# A nanobody against the ribonuclease P protein component

The nanobody considered here covers one face of a helix near the C-terminus of its target, along with the tail that follows. This surface mixes exposed leucines with charged and small polar side chains. The target is the ribonuclease P protein component from candidate phyla bacteria.

Target sequence: MSFKKKPPTSPDVNRAIKRGVKHGNNCFAVFAVPCSDTNSLKPRLFTATISKKFIKKSVDRNLLKRRVRGIFAKNSALFEGKDVVVMARSGSSGLKTFKETEETLLSLFKLYGKTK

Starting nanobody: QVQLQESGGGLVQAGGSLRLSCAASGSISSFYYIGWYRQAPGKQRELVAVIVGRSPSYADSVKGRFTISRDNAKNTVYLQMDSLRPEDTAVYYCNAELYSSSSTEYWGQGTQVTVSS

A model of the two together, with the target as the first chain:
């Protein structure tokens, strides 16, 4: 195997979906589960495949993935020690701007800091 | 300086409805986040609904029954609470942050909601 970046593994994504705390709205579903490496505090983001049913053009799907990564990076303190999966839902096709995307996704992220 | 004032709490029978209000002394259009928390006796304070800009999200325990909304003209955020259950009994607190990068947050004094069976 040549050395190259590996995609997120199916077992880590599957564990987050099956065992993680889920919050969703009409645009996204978010799952967060403690990282399998109990010594790691660095949060990891896995962006699931965006269905062609929701967003037909690949450039638009890639733009949404890039925006989700940027929003997660700005808010990663909410997810210390967590593996996080973000899945697009049908409402995501209506997200036209970064600001709309940020507000929608961050409203779900805030639920993970809900005690205090 | 911003002050938050909750109102609309009270006693209601199970299955009933209440609408909580959170009035701000400053312009609500500056608020980036507004959240409703609740605290039942002996329990931790928990977030039940949040609105970021115009985008709401809800804890699973209240989804489909509670609706958060904002009225910028009245500098007020609402929590419409339908299909109330005895488990919803708590003090409800409004919490707000003015800017996306601000560490400054504001809390109201709370309003009691009591749901009798």

Residues are numbered sequentially along each chain, not by an antibody scheme. The structures are modelled, and every effect on binding is a computational judgement of the interface, not a measurement. Each round mutates the best design so far, called the parent.

## CDR3 and CDR1 against the helix

Round 1. Applied to the starting binder, E97I is predicted to be highly detrimental to binding. E97, in CDR3, forms a salt bridge with target K110, and with isoleucine in its place the nanobody cannot be positioned reliably. A likely reason is that a hydrocarbon side chain offers the lysine no countercharge. The starting design remains the parent.

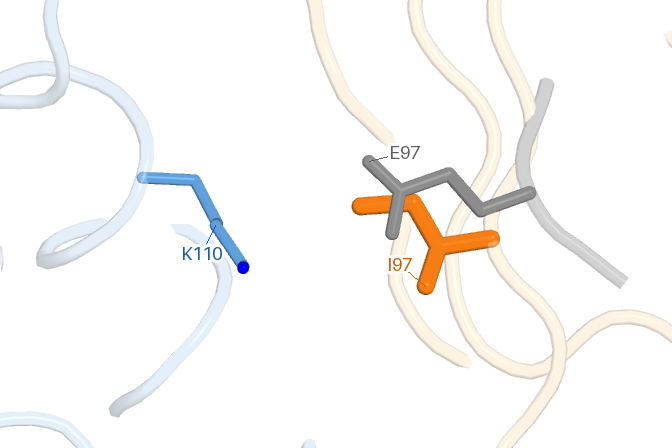
E97I beside target K110, with the old side chain in gray, the new one in orange and the target in blue. Throughout, dashed lines are the polar contacts of just the one model drawn; only those that persist from model to model count as bonds in the text.

Round 2. Carrying Y32R, the binder improves on the parent in predicted binding. In CDR1, Y32 hydrogen-bonds to target E102 and rests against target L106; arginine keeps only the leucine contact. Elsewhere, binder Y33 gains a hydrogen bond to target K110 and binder S57 gains one to the backbone of target S107, while some packing is lost. The benefit may come from this resettling, or from positive charge near the helix's glutamates. Y32R is carried forward.

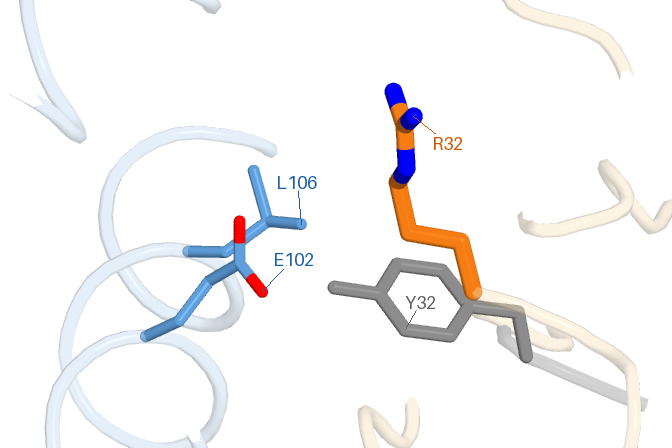
Y32R with target E102 and L106.

## CDR2 and its neighbours around target S107

Round 3. Owing to S55G, S57T and Y58I, the modelled complex weakens sharply. Both parent serines hydrogen-bond to target S107. G55 makes no lasting contact, T57 keeps the packing against target S107 and L111 without the hydrogen bonds, and I58 grazes L111 as the tyrosine does. Lost polar contacts or an altered loop shape could contribute, but the mutations cannot be separated. None is kept.

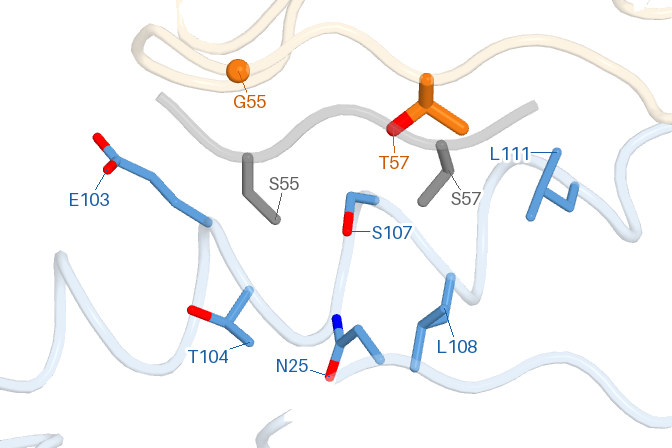
S57T and S55G near target T104, S107 and L111.

Round 4. Introduced into the binder, V50F, G53F and S55G give a severely compromised predicted affinity. V50 sits against target S107 and K110, G53 lies just within reach of target E103, and S55 bonds to S107. The variant finds no dependable binding position, perhaps because the phenyl rings need more room than the helix leaves. The parent stands.

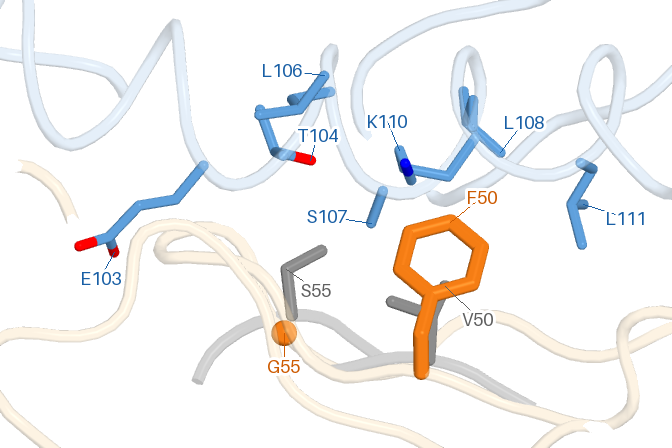
V50F and S55G, overlaid on the parent's pose, with target E103, S107 and K110.

Round 5. Together, Y33D, S57F and Y99R make predicted binding much weaker. They replace the side chains that hydrogen-bond to target K110 and S107, and put a positive charge where binder Y99 skims target K99, E102 and E103. The resulting pose is too uncertain to show which change matters, and all are discarded.

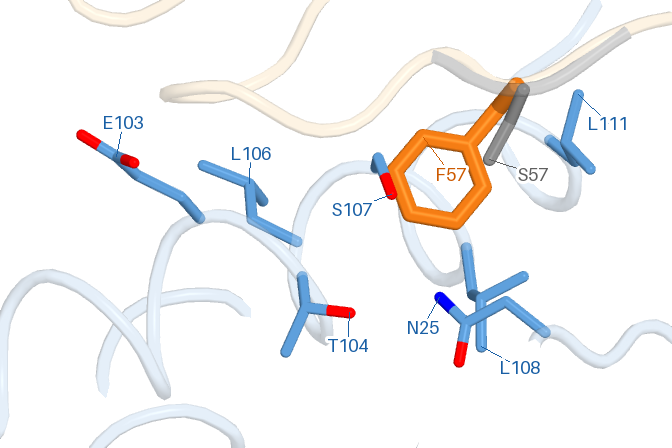
S57F, overlaid on the parent's pose, with target S107, L108 and L111.

Round 6. With S55A, P56A and S57G, interaction with the target is expected to be essentially unaffected. The serines' hydrogen bonds to target S107 give way to glancing contacts, and position 56 stays peripheral. Binder K63, in the framework, gains a hydrogen bond to the backbone of target G24, which may compensate. The serine bonds thus appear dispensable, so their loss alone is unlikely to explain round 3. The parent is retained.

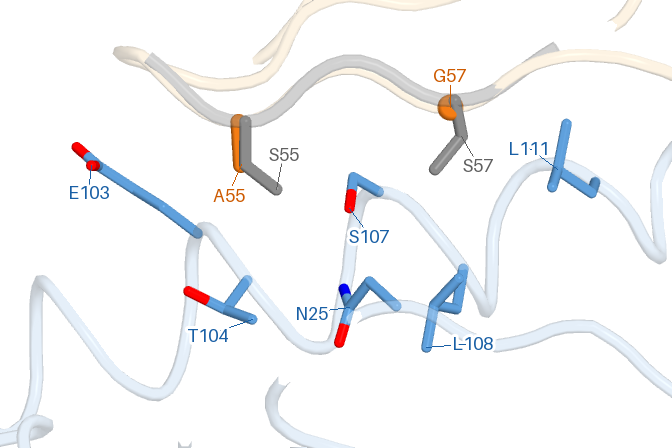
S57G and S55A near target E103, T104, S107 and L111.

Round 7. Applied to this binder, R32K and S57G are predicted to be beneficial. Lysine lies against target L106 as arginine does, while G57 gives up the hydrogen bonds to target S107 and only brushes that residue and target L111. These contacts do not explain the gain. Both mutations pass into the new parent.

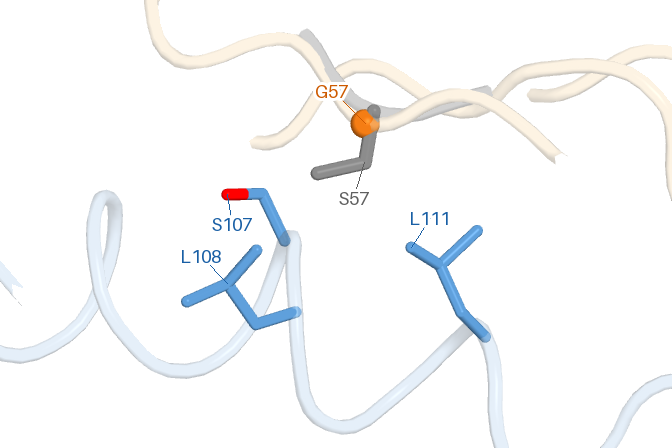
S57G with target S107, L108 and L111.

## CDR3, CDR1 and the target's lysines

Round 8. Carrying S103T, the binder is about unchanged in predicted binding. Neither serine nor threonine at this CDR3 position makes lasting contact with the target, so the added methyl group presumably has little to act on. The mutation is not adopted.

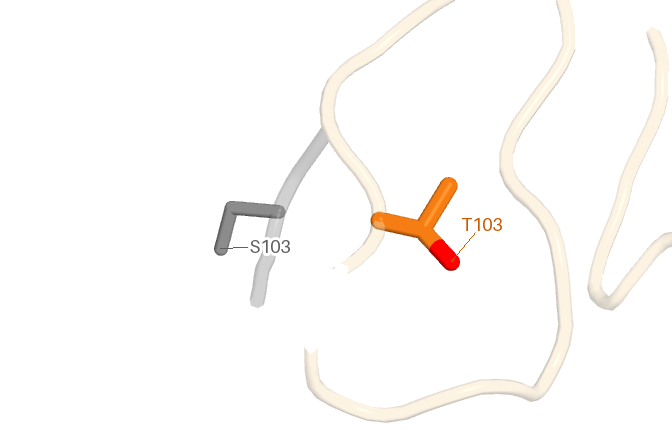
Binder S103T, with the parent overlaid on the new pose and no target residue near enough to draw.

Round 9. Owing to S55E, E97I and Y99R, the complex is predicted to weaken greatly. E55 trades the hydrogen bond to target S107 for packing against target E103 and T104, placing acid beside acid. Binder E97, only lightly touching target K110 in this parent, loses that contact as isoleucine. Binder R99 comes close to target K99, where the tyrosine has no stable contact. Repulsion between like charges plausibly contributes, and the parent is kept.

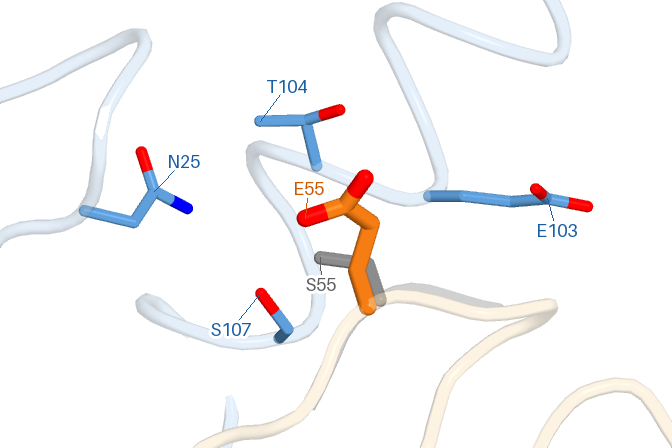
S55E with target E103, T104 and S107.

Round 10. Introduced together, K32R and S101D give a computed affinity that is roughly conserved. Binder residue 32 leaves target L106 and approaches the like-charged target K74, while binder residue 101 stays out of contact. Unless the mutations offset each other, lysine and arginine serve about equally well at 32. The parent keeps K32 and S101.

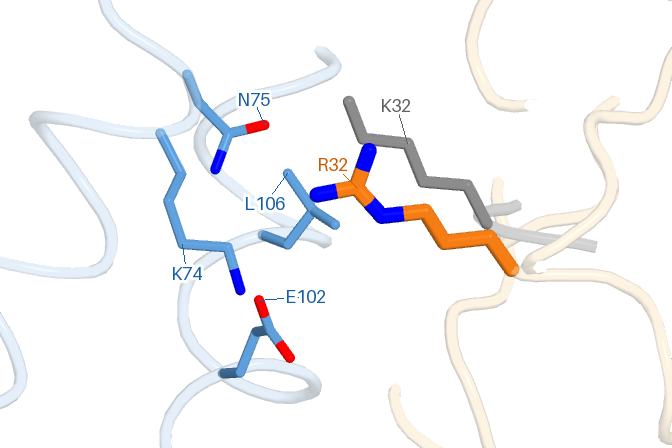
K32R with target K74, N75, E102 and L106.

Round 11. Y33R, G57D and Y58F make modelled binding far weaker. In the parent, Y33 both packs against and hydrogen-bonds to target K110, whereas G57 and Y58 make only marginal contacts around target L111. Arginine might repel the lysine, but no trustworthy pose emerges to support that reading. The set is dropped.

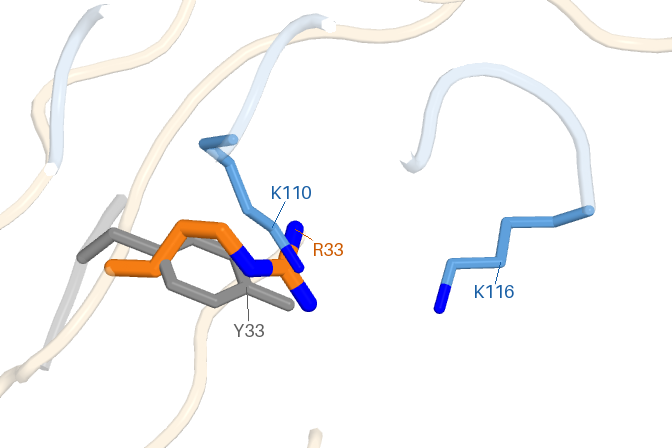
Y33R, overlaid on the parent's pose, with target K110 and K116.

## CDR2 opposite target E103

Round 12. In the G53K variant, interaction with the target is expected to be strongly disfavoured. Glycine scarcely reaches target E103, and lysine packs against it. That pairing of opposite charges looks attractive, so the contact does not account for the result. G53 stays.

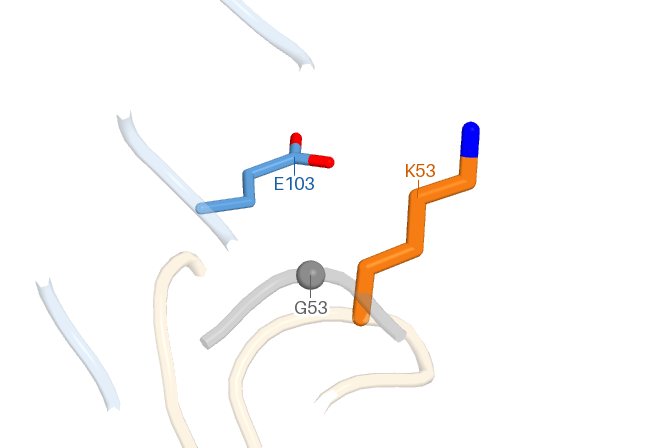
G53K beside target E103.

Round 13. Applied to the same parent, G53Y is predicted to be very damaging to binding. Tyrosine extends glycine's faint contact into packing against target K99 and E103. Since a flexible cation and an aromatic ring both add contact yet fare badly, the loop may need glycine's small size or its unusual backbone angles. The parent is unchanged.

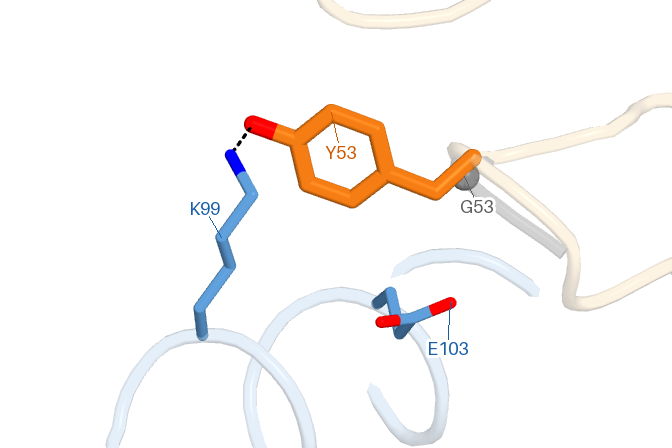
G53Y with target K99 and E103.

## The helix face around target L106 and K110

Round 14. Carrying Y33E, V50R and V52Y, the binder is greatly impaired in predicted binding. The parent's valines together cover target E103, L106, S107 and K110, and Y33 also holds K110. The variant has no reliable placement. Larger residues probably crowd the helix, and any attraction between E33 and the lysine appears insufficient to rescue it. Nothing is carried forward.

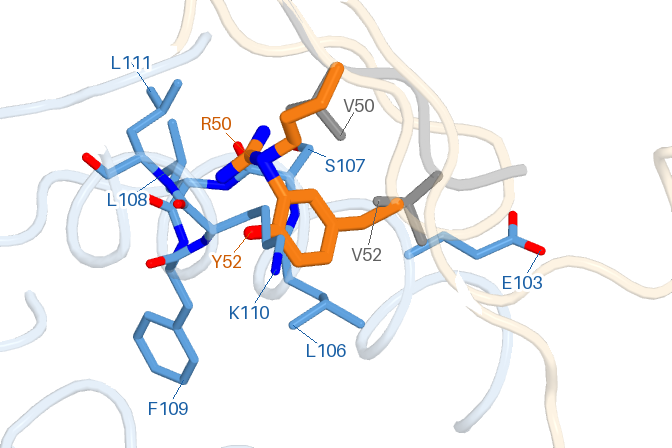
V52Y and V50R, overlaid on the parent's pose, with target E103, L106, S107 and K110.

Round 15. Owing to K32R, Y33A and I34M, the modelled complex strengthens. R32 keeps the contact with target L106, despite lying near the positive charge of target K110. A33 loses the tyrosine's hydrogen bond but still rests against K110, which gains packing from binder V52 and loses it from binder L47. Binder residue 34 remains out of contact. A smaller residue at 33 may let the lysine settle differently, although no variant isolates that change. All three mutations enter the parent.

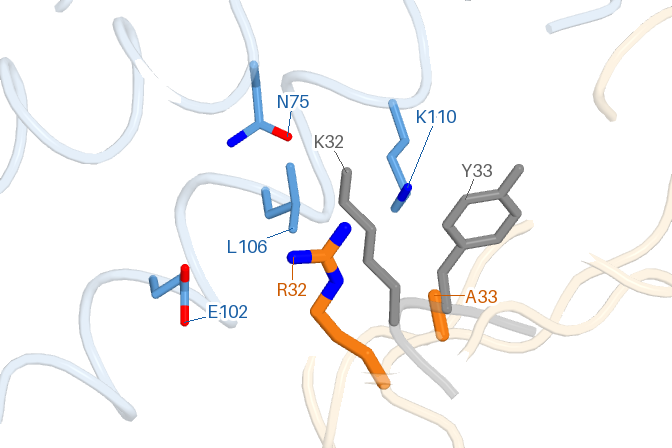
K32R and Y33A with target E102, L106 and K110.

Round 16. Introduced into this parent, V50E, G53H and Y58F give a much poorer predicted affinity. V50E puts a charge where valine packs against target S107 and K110, G53H adds bulk opposite target E103, and Y58F alters a residue that only grazes target H23 and L111. No pose is convincing, though the result fits the earlier setbacks involving binder positions 50 and 53. The mutations are rejected.

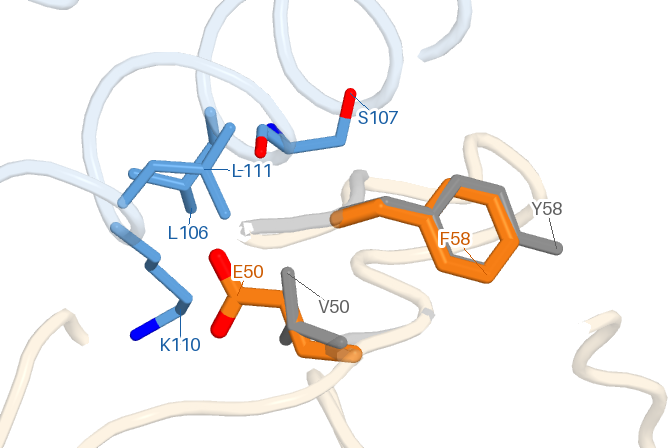
V50E and Y58F, overlaid on the parent's pose, with target L106, S107, K110 and L111.

## The whole interface

The best design is that of round 15, which carries Y32R, Y33A, I34M and S57G relative to the start. It is predicted to bind far better than the starting nanobody, and its interface is modelled with confidence.

Final nanobody: QVQLQESGGGLVQAGGSLRLSCAASGSISSFRAMGWYRQAPGKQRELVAVIVGRSPGYADSVKGRFTISRDNAKNTVYLQMDSLRPEDTAVYYCNAELYSSSSTEYWGQGTQVTVSS

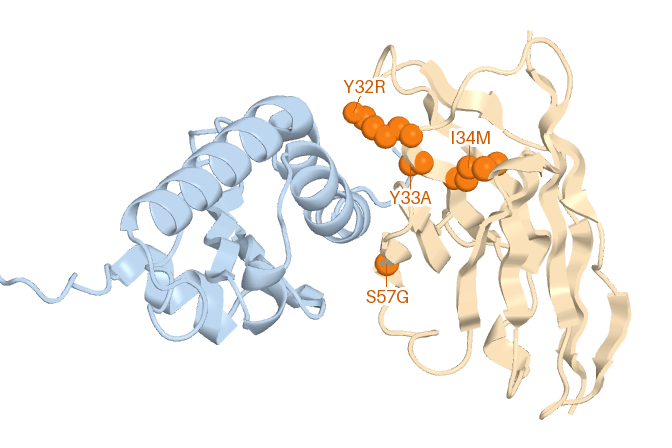
The final complex, with the target in pale blue, the binder in pale orange and the side chains that differ from the start as orange spheres.

The predictions favour compact side chains over the middle of the target helix. Binder V50 and V52 cover target E103, L106, S107 and K110, with binder A33 also against K110. At binder position 32, they favour a long basic residue that can lie against target L106. In the framework, L47 packs against target L111 and makes a backbone hydrogen bond with target K114.

Around this core, the favoured design meets target lysines with acids: binder E97 pairs with K110, and binder E105 with K116. Binder Y37 also rests against K116, while binder Y99 packs against target K99 and hydrogen-bonds to target E103. Of these binder residues, only E97 is tested alone. Binder S55 bonds to target S107, although alanine there is tolerated alongside A56 and G57.

The predictions argue most directly against replacing binder E97 with a hydrophobic residue or G53 with a large one. Less directly, since the evidence comes from combined mutations, they discourage bulk or charge at binder positions 33, 50, 52 and 57 beyond that of the starting residues, and like charges facing target K99 or E103.